# Shaping a nanobody against a HicB-like antitoxin domain

A phenylalanine projects from a helix of the target, a HicB-like antitoxin domain-containing protein from Rhodospirillales. Together with a neighbouring strand and a second helix bearing aspartates, it forms the site that a nanobody is designed to cover. The structures and effects reported here come from computational prediction rather than measurement, and real binding may differ.

Target sequence: MKGYITIVRRGQNDAYQAEVLGVPDCKATAATVDEALDAANKTLRRRATELNTKGMTLPQPRPSHDMFAEVSKRSAVAGACLRAPQMSA

Starting nanobody: QLQLVESGGGLVQPGGSLRLSCEASGFTFRIDYMGWYRQAPGKQRELVAFISSGGSANYADSVKGRFTISRDNAKNTVYLQMNSLRPEDTAIYYCAAFFERRGFQVLYWGKGTPVTVSS

The predicted pose of the binder on its target:
Amino acid sequence: MKGYITIVRRGQNDAYQAEVLGVPDCKATAATVDEALDAANKTLRRRATELNTKGMTLPQPRPSHDMFAEVSKRSAVAGACLRAPQMSA
Amino acid sequence: QLQLVESGGGLVQPGGSLRLSCEASGFTFRIDYMGWYRQAPGKQRELVAFISSGGSANYADSVKGRFTISRDNAKNTVYLQMNSLRPEDTAIYYCAAFFERRGFQVLYWGKGTPVTVSS
Repeated sequence: MKGYITIVRRGQNDAYQAEVLGVPDCKATAATVDEALDAANKTLRRRATELNTKGMTLPQPRPSHDMFAEVSKRSAVAGACLRAPQMSA
Repeated sequence: QLQLVESGGGLVQPGGSLRLSCEASGFTFRIDYMGWYRQAPGKQRELVAFISSGGSANYADSVKGRFTISRDNAKNTVYLQMNSLRPEDTAIYYCAAFFERRGFQVLYWGKGTPVTVSS
């Protein structure tokens, strides 16, 4: 599977911060890891739509196994590989 | 949310044994794989062992014959029995859960439990 590697770290006040690597300003904060990932996925889809209206595309997706190294490198509490937005076919 | 809580780490002499436990909670989906990774100072995190929901286990070559992974379905708990411990086994041991959810491939890590093998 290829997609957008996302890492989640603990933030302040028991919140979690998810960041989609390689996509500028594509991050979210939530009370749980799952909510942070869901919010980051929604942000990724909005970024894809925004870029598409400007005739641009998201960066190339990465193999999902890259999340293991990225999680370790950043001491994250979770990693995910978000699927490419459907509208990017 | 999924929570992974490790226990059982500590200081042990070479040749000794430890049993790590990791309890998973706060989920409503099936966890496809549970396992253990470790990270020694100055090194990348490496796979130690993992076990599927069906009980199929796999091990890194460096631990085969010394470590045994097992899973208790009733407790949603994974164990790592570590025997014949060596100084090179010194690391922070992380419980990990791997699953697919809503089209995501997700990897969760525990906070880690330190294991020190020293005289």

Residues are numbered sequentially, not by an antibody scheme. Initially, the binder's CDR3 pairs with the target strand at G79 and C81, its F98 and L107 rest against the target's phenylalanine, F68, and its R101 and R102 form salt bridges with target D38. Each step edits the incumbent, the best design so far, and edited residues always belong to the binder.

## 1. F98->Y

In CDR3, F98 lies against target M67 and F68, and the edit adds a hydroxyl to its ring. This is predicted to be tolerated, without displacing the incumbent. Y98 retains only M67, while binder Y37 reaches F68 and binder W109 loses a backbone hydrogen bond to target V77. The gains and losses may cancel.

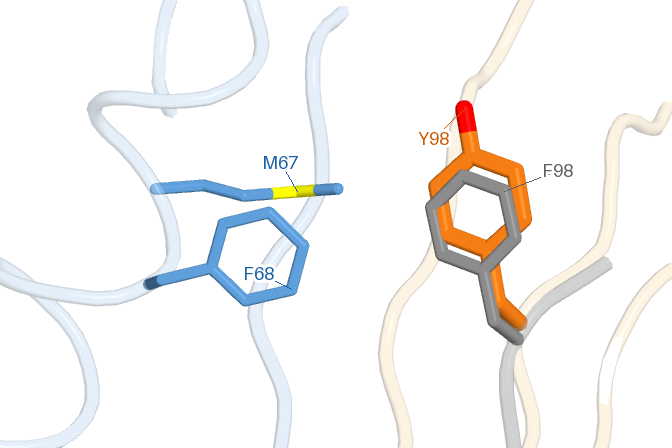
F98->Y beside target M67 and F68, with the old side chain in gray, the new in orange and target residues in blue. The close-ups each come from a single predicted structure, whose polar contacts are dashed; some don't hold up in repeat predictions, and the text doesn't count them.

## 2. R101->H and L107->I

Both edits fall in CDR3, where R101 pairs with target D38, and L107 touches target F68 while bonding to G79 through its backbone. Together they are expected to reduce affinity and are discarded. No reliable binding geometry emerges, so neither the lost charge nor the altered branching can be blamed.

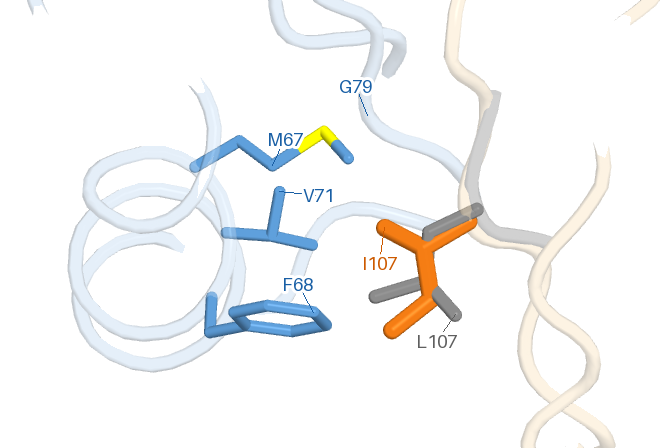
L107->I with target M67, F68, V71 and G79.

## 3. R30->N and L107->F

R30 in CDR1 has no lasting target contact, whereas L107 meets target F68. The pair is predicted to be neutral and is not kept. F107 preserves the backbone bond to target G79 and extends to M67, suggesting room for a larger hydrophobic group.

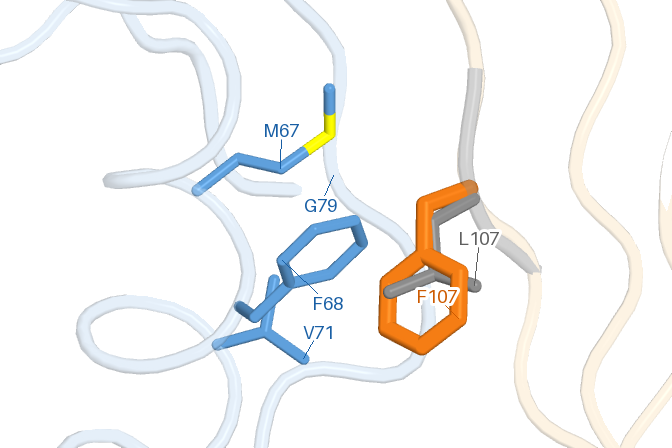
L107->F among target M67, F68, V71 and G79.

## 4. L107->M

A flexible, unbranched methionine replaces the leucine against target F68. Expected affinity is unchanged, and the incumbent stands. M107 reproduces both that contact and the bond to target G79, probably because it offers similar nonpolar bulk on the same backbone.

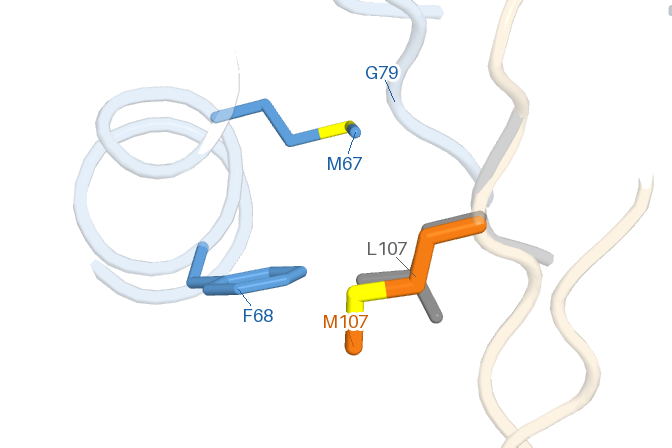
L107->M near target M67, F68 and G79.

## 5. F29->G, Y33->P and F98->L

Neither F29 nor Y33 in CDR1 engages the target steadily, while F98 covers target M67 and F68. The combination is expected to enhance affinity and becomes the incumbent.

P33 now touches target F68, and L98 adds target S64 to the old contacts. Binder Y37, in the framework, settles against target F68 and S72 and hydrogen-bonds to the F68 backbone, although the bond from binder W109 to target V77 is lost. Smaller side chains may let the helix seat more closely, but no single edit can take the credit.

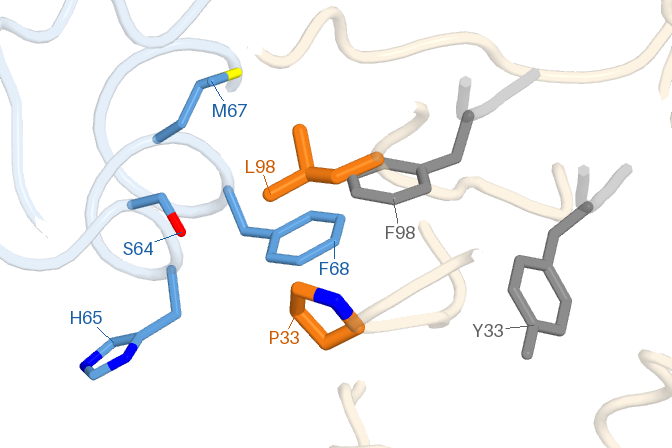
F98->L and Y33->P with target S64, H65, M67 and F68.

## 6. Q105->F and V106->Y

In CDR3, Q105 touches target M1, hydrogen-bonds to S64 and pairs with the C81 backbone; V106 only grazes target L37, G79 and A80. The two aromatics are predicted to be tolerated, leaving the incumbent in place. F105 gives up the S64 bond, while Y106 lies more fully against L37 and A80, perhaps in compensation.

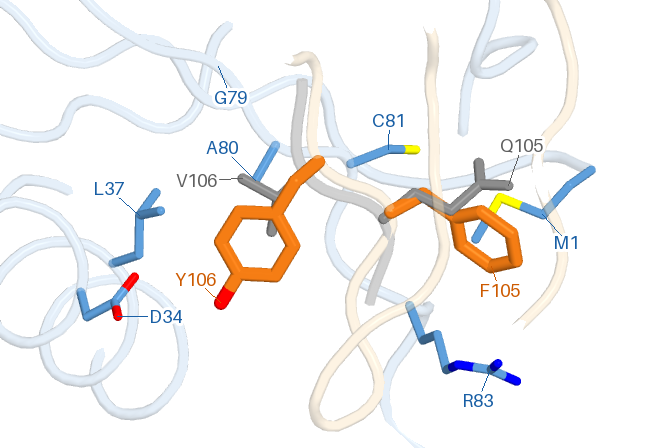
Q105->F and V106->Y with target M1, L37, A80 and C81.

## 7. F99->G and F104->Y

F99 in CDR3 has no stable partner on the target, and F104 sits against target L37, A80 and L82. These edits are predicted to be advantageous, and both are carried forward. Y104 keeps the hydrophobic contacts, touches target N41 and hydrogen-bonds to D38. Tyrosine plausibly suits a nonpolar patch with an acidic rim, though glycine may also help the loop adjust.

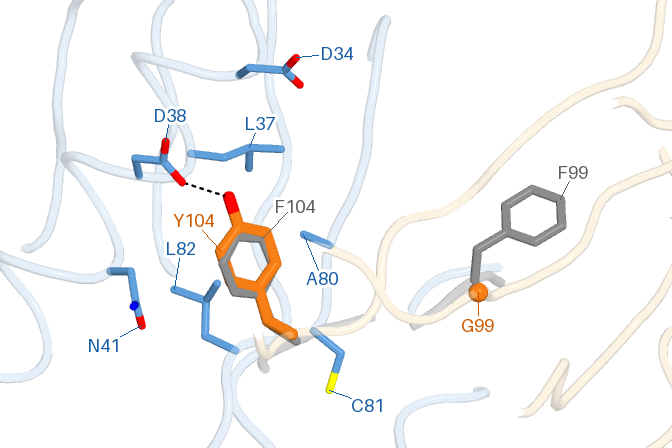
F104->Y and F99->G with target L37, D38, N41, A80 and L82.

## 8. E100->Q

E100 in CDR3 forms a salt bridge with target R83, and glutamine removes its charge. No change in affinity is expected, so glutamate stays. Q100 merely brushes R83, which suggests that the bridge contributes little, as is common when water competes for both charges.

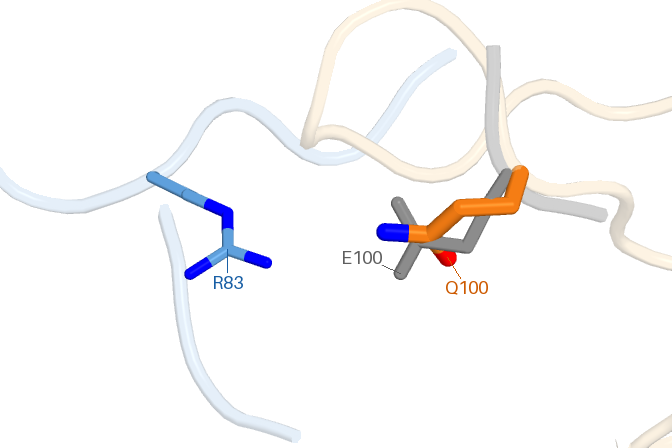
E100->Q opposite target R83.

## 9. L98->F and Q105->L

L98 contacts target S64, M67 and F68, while Q105 engages target M1, S64 and C81. The pair is predicted to be damaging and is dropped. F98 touches the same residues as leucine, and L105 keeps M1 and C81 but loses the S64 hydrogen bond. Either the bulkier ring or the missing bond could be responsible.

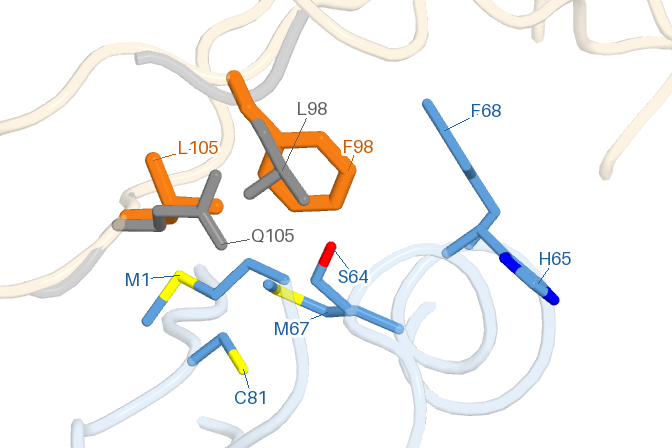
Q105->L and L98->F with target M1, S64, M67, F68 and C81.

## 10. A97->I and Q105->L

Leucine again replaces the glutamine bonded to target S64, now alongside an edit at CDR3 residue A97, which lacks a steady contact. This pairing is predicted to be tolerated, and the incumbent remains. I97 skims target F68, and L105 again loses the S64 bond. Unless I97 compensates, the damage in step 9 more likely comes from F98.

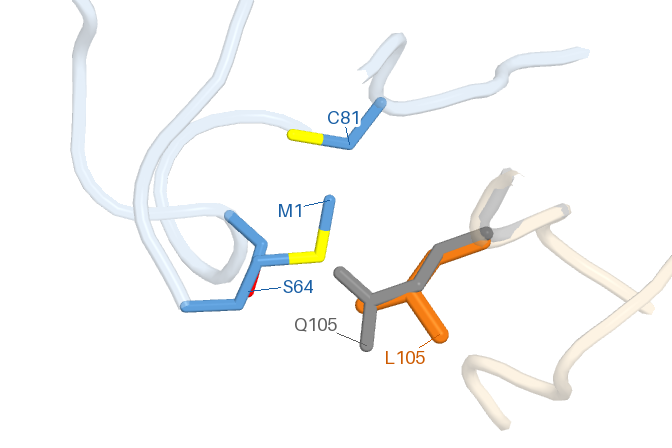
Q105->L beside target M1, S64 and C81.

## 11. E100->D

The edit shortens the acid that pairs with target R83. Affinity is expected to hold level, and E100 is retained. D100 makes no persistent target contact, reinforcing the inference that this salt bridge is dispensable.

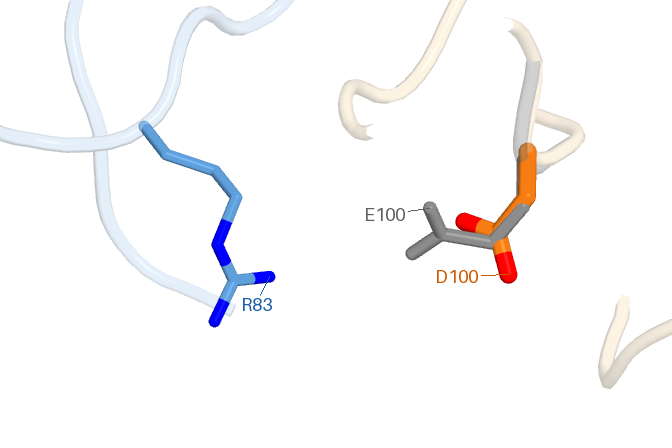
E100->D with target R83.

## 12. Q105->E

An acid of similar shape replaces the glutamine that meets target M1, S64 and C81. The charge is predicted to be tolerated, with no change of incumbent. E105 preserves these contacts, although binder R101 slips away from target D34. The backbone pairing with C81, common to the variants here, may matter more than the side chain.

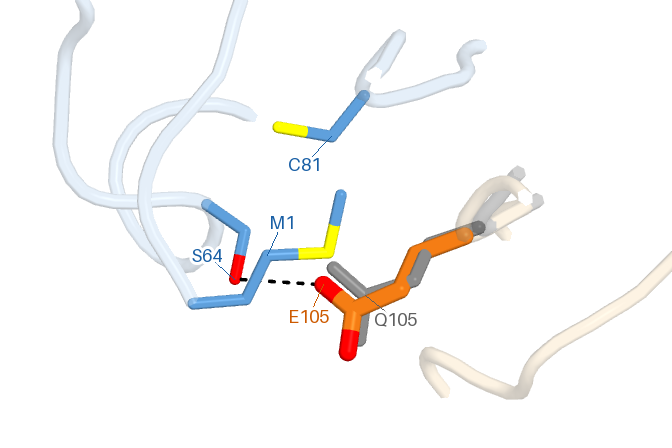
Q105->E near target M1, S64 and C81.

## 13. P33->G, L98->V and L107->I

P33, L98 and L107 all touch target F68, and the leucines also meet M67. Replacing them together is expected to reduce affinity, so all are retained. G33 and V98 lose steady contact, the binder shifts, and its Y37 leaves target F68 and S72. I107 still reaches F68 but not target V71. The shorter side chains probably loosen the enclosure around F68, though their effects cannot be separated from that of isoleucine.

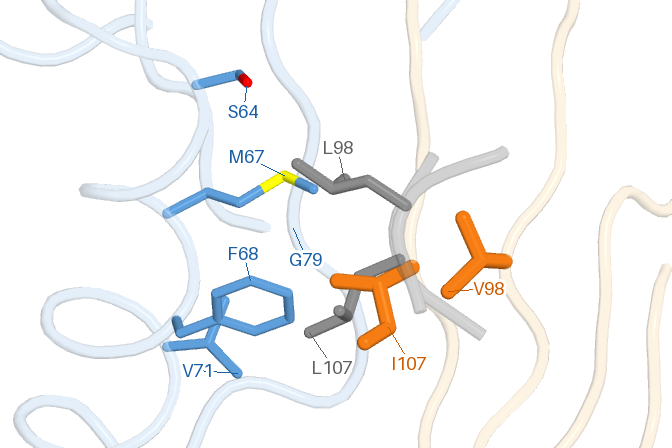
L107->I and L98->V with target S64, M67, F68, V71 and G79.

## 14. R30->G

This edit removes a CDR1 side chain that has no consistent contact with the target. It is predicted to be advantageous and enters the incumbent. G30 makes no steady contact either, so the interface offers no explanation. Since asparagine brings no gain in step 3, albeit with another edit, backbone freedom seems a likelier cause than charge removal alone.

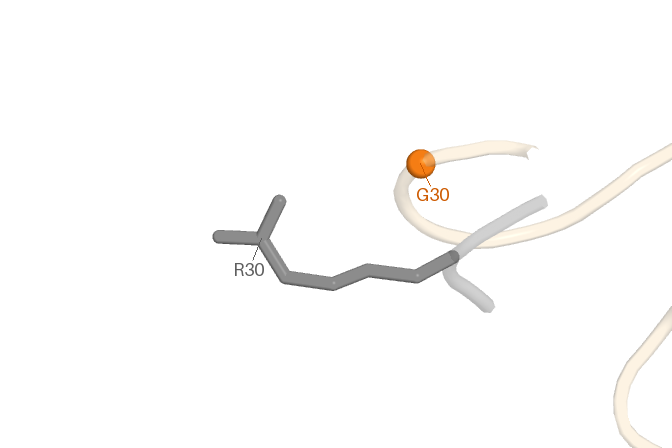
R30->G, with no target residue near enough to draw.

## 15. M34->D and A96->I

M34 in CDR1 lightly touches target F68, and A96 at the base of CDR3 sits against it. The edits are predicted to be damaging and are set aside. D34 has no stable contact and I96 only grazes F68. The binder moves, its P33 leaving target H65 and F68 and its Y37 losing the bond to F68. Added charge or bulk may distort the surface that receives the helix.

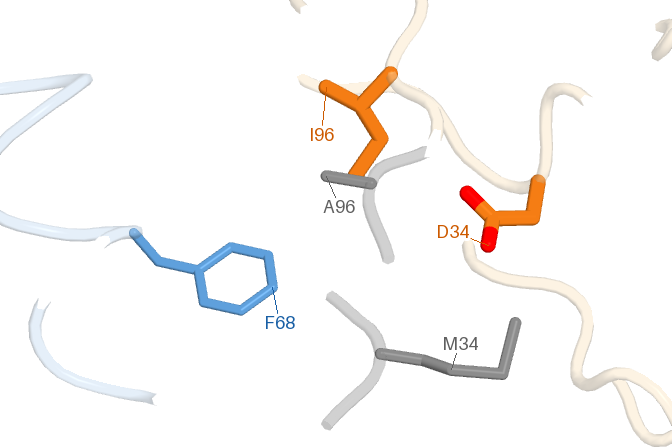
A96->I and M34->D around target F68.

## 16. M34->V and Q105->M

M34 lies at the fringe of target F68, while Q105 meets target M1, S64 and C81. This combination is expected to reduce affinity and is not adopted. V34 remains marginal, M105 loses the S64 bond, and binder Y104 parts from target A80. Because other nonpolar residues at 105 are tolerated, suspicion falls on position 34, which usually faces the nanobody core.

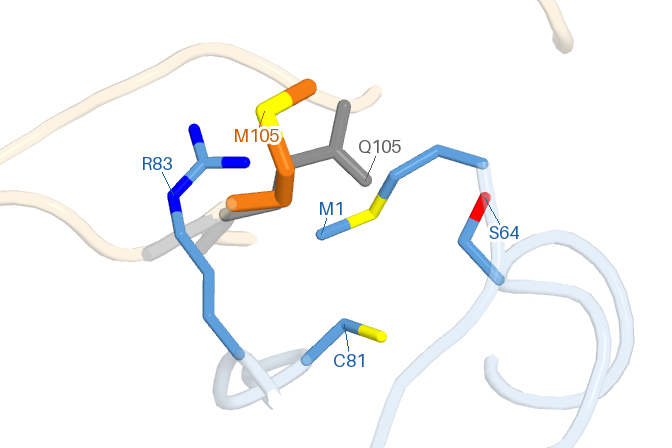
Q105->M with target M1, S64, C81 and R83.

## 17. L98->M

Methionine replaces the leucine lying along target S64, M67 and F68. The edit is predicted to be damaging, and leucine stays. M98 keeps M67 and F68 but loses S64. That loss may not be the whole reason, since F98 retains S64 in step 9; leucine's particular length and branching probably fit best.

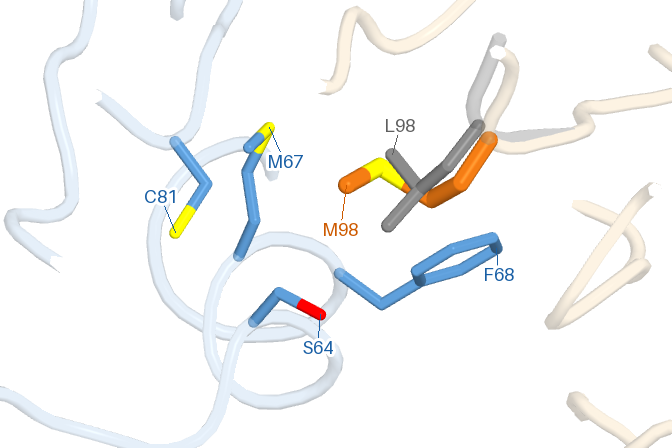
L98->M beside target S64, M67, F68 and C81.

## 18. D32->N

D32 in CDR1, which has no steady target partner, becomes a neutral amide. This is expected to enhance affinity, giving a new incumbent. N32 also lacks direct contact, but binder S52 now meets target H65, while binder Y104 loses target A80. The benefit appears indirect, perhaps through a change in how the loops sit.

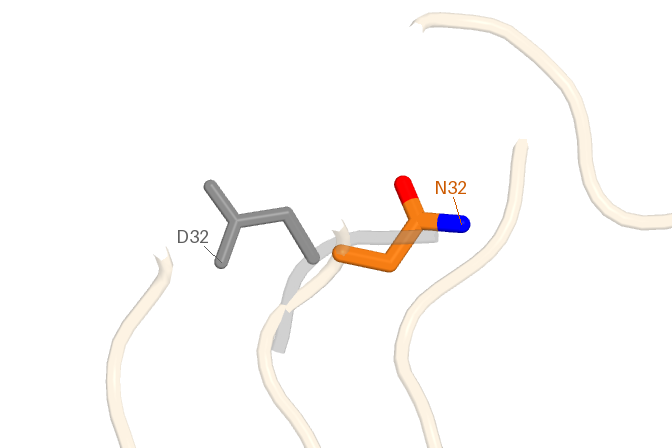
D32->N, with no target residue close enough to appear.

## 19. F50->E and S52->V

In CDR2, F50 covers target H65 and F68, and S52 adjoins H65. The pair is predicted to be severely damaging and is rejected. E50 keeps F68 but loses H65, which V52 scarcely reaches, and contacts gained elsewhere do not compensate. Placing a carboxylate against the nonpolar F68 ring is the likely cost, although the valine may contribute.

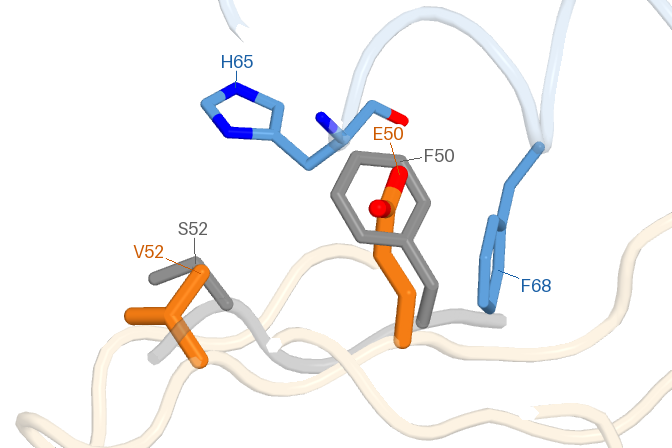
F50->E and S52->V with target H65 and F68.

## The resulting design and the preferences of the site

The best design is the incumbent from step 18, carrying F29->G, R30->G, D32->N, Y33->P, F98->L, F99->G and F104->Y. Together these are expected to enhance affinity greatly over the start, and the interface is modelled with confidence.

Final sequence: QLQLVESGGGLVQPGGSLRLSCEASGFTGGINPMGWYRQAPGKQRELVAFISSGGSANYADSVKGRFTISRDNAKNTVYLQMNSLRPEDTAIYYCAALGERRGYQVLYWGKGTPVTVSS

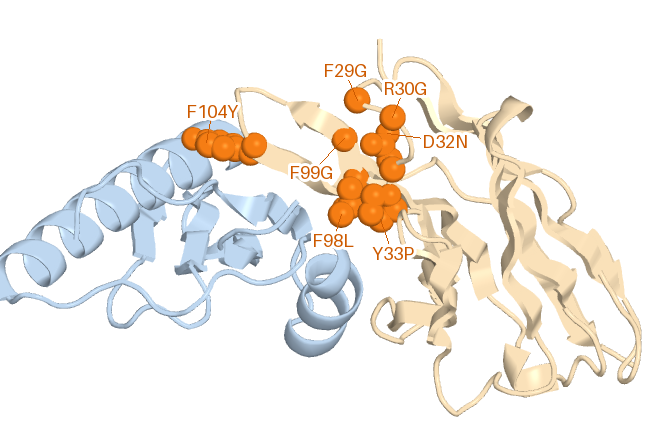
The final complex, with the target in pale blue, the binder in pale orange and side chains that differ from the start as orange spheres.

The predictions favor a close-fitting, largely nonpolar enclosure for target F68, built from binder P33, Y37, L47, F50, L98 and L107, with P33, F50 and S52 also covering target H65. Leucine is preferred at 98. Position 107 accepts leucine, methionine or phenylalanine, whereas isoleucine appears only in unfavorable combinations.

Along the target strand, the favored designs keep backbone pairing from binder 105 and 107 to target C81 and G79, with considerable side-chain freedom at 105. At the acidic helix they place tyrosine at binder 104, against target L37 and bonded to D38, and retain R101 and R102 opposite target D34 and D38. The salt bridge from binder E100 seems optional. Away from direct contact, glycine at 30 and asparagine at 32 are each preferred.

The predictions disfavor methionine at binder 98. On the less certain evidence of combined edits, they also argue against shrinking P33 and L98, replacing M34, enlarging A96 and, most strongly, exchanging F50 for an acid alongside valine at 52.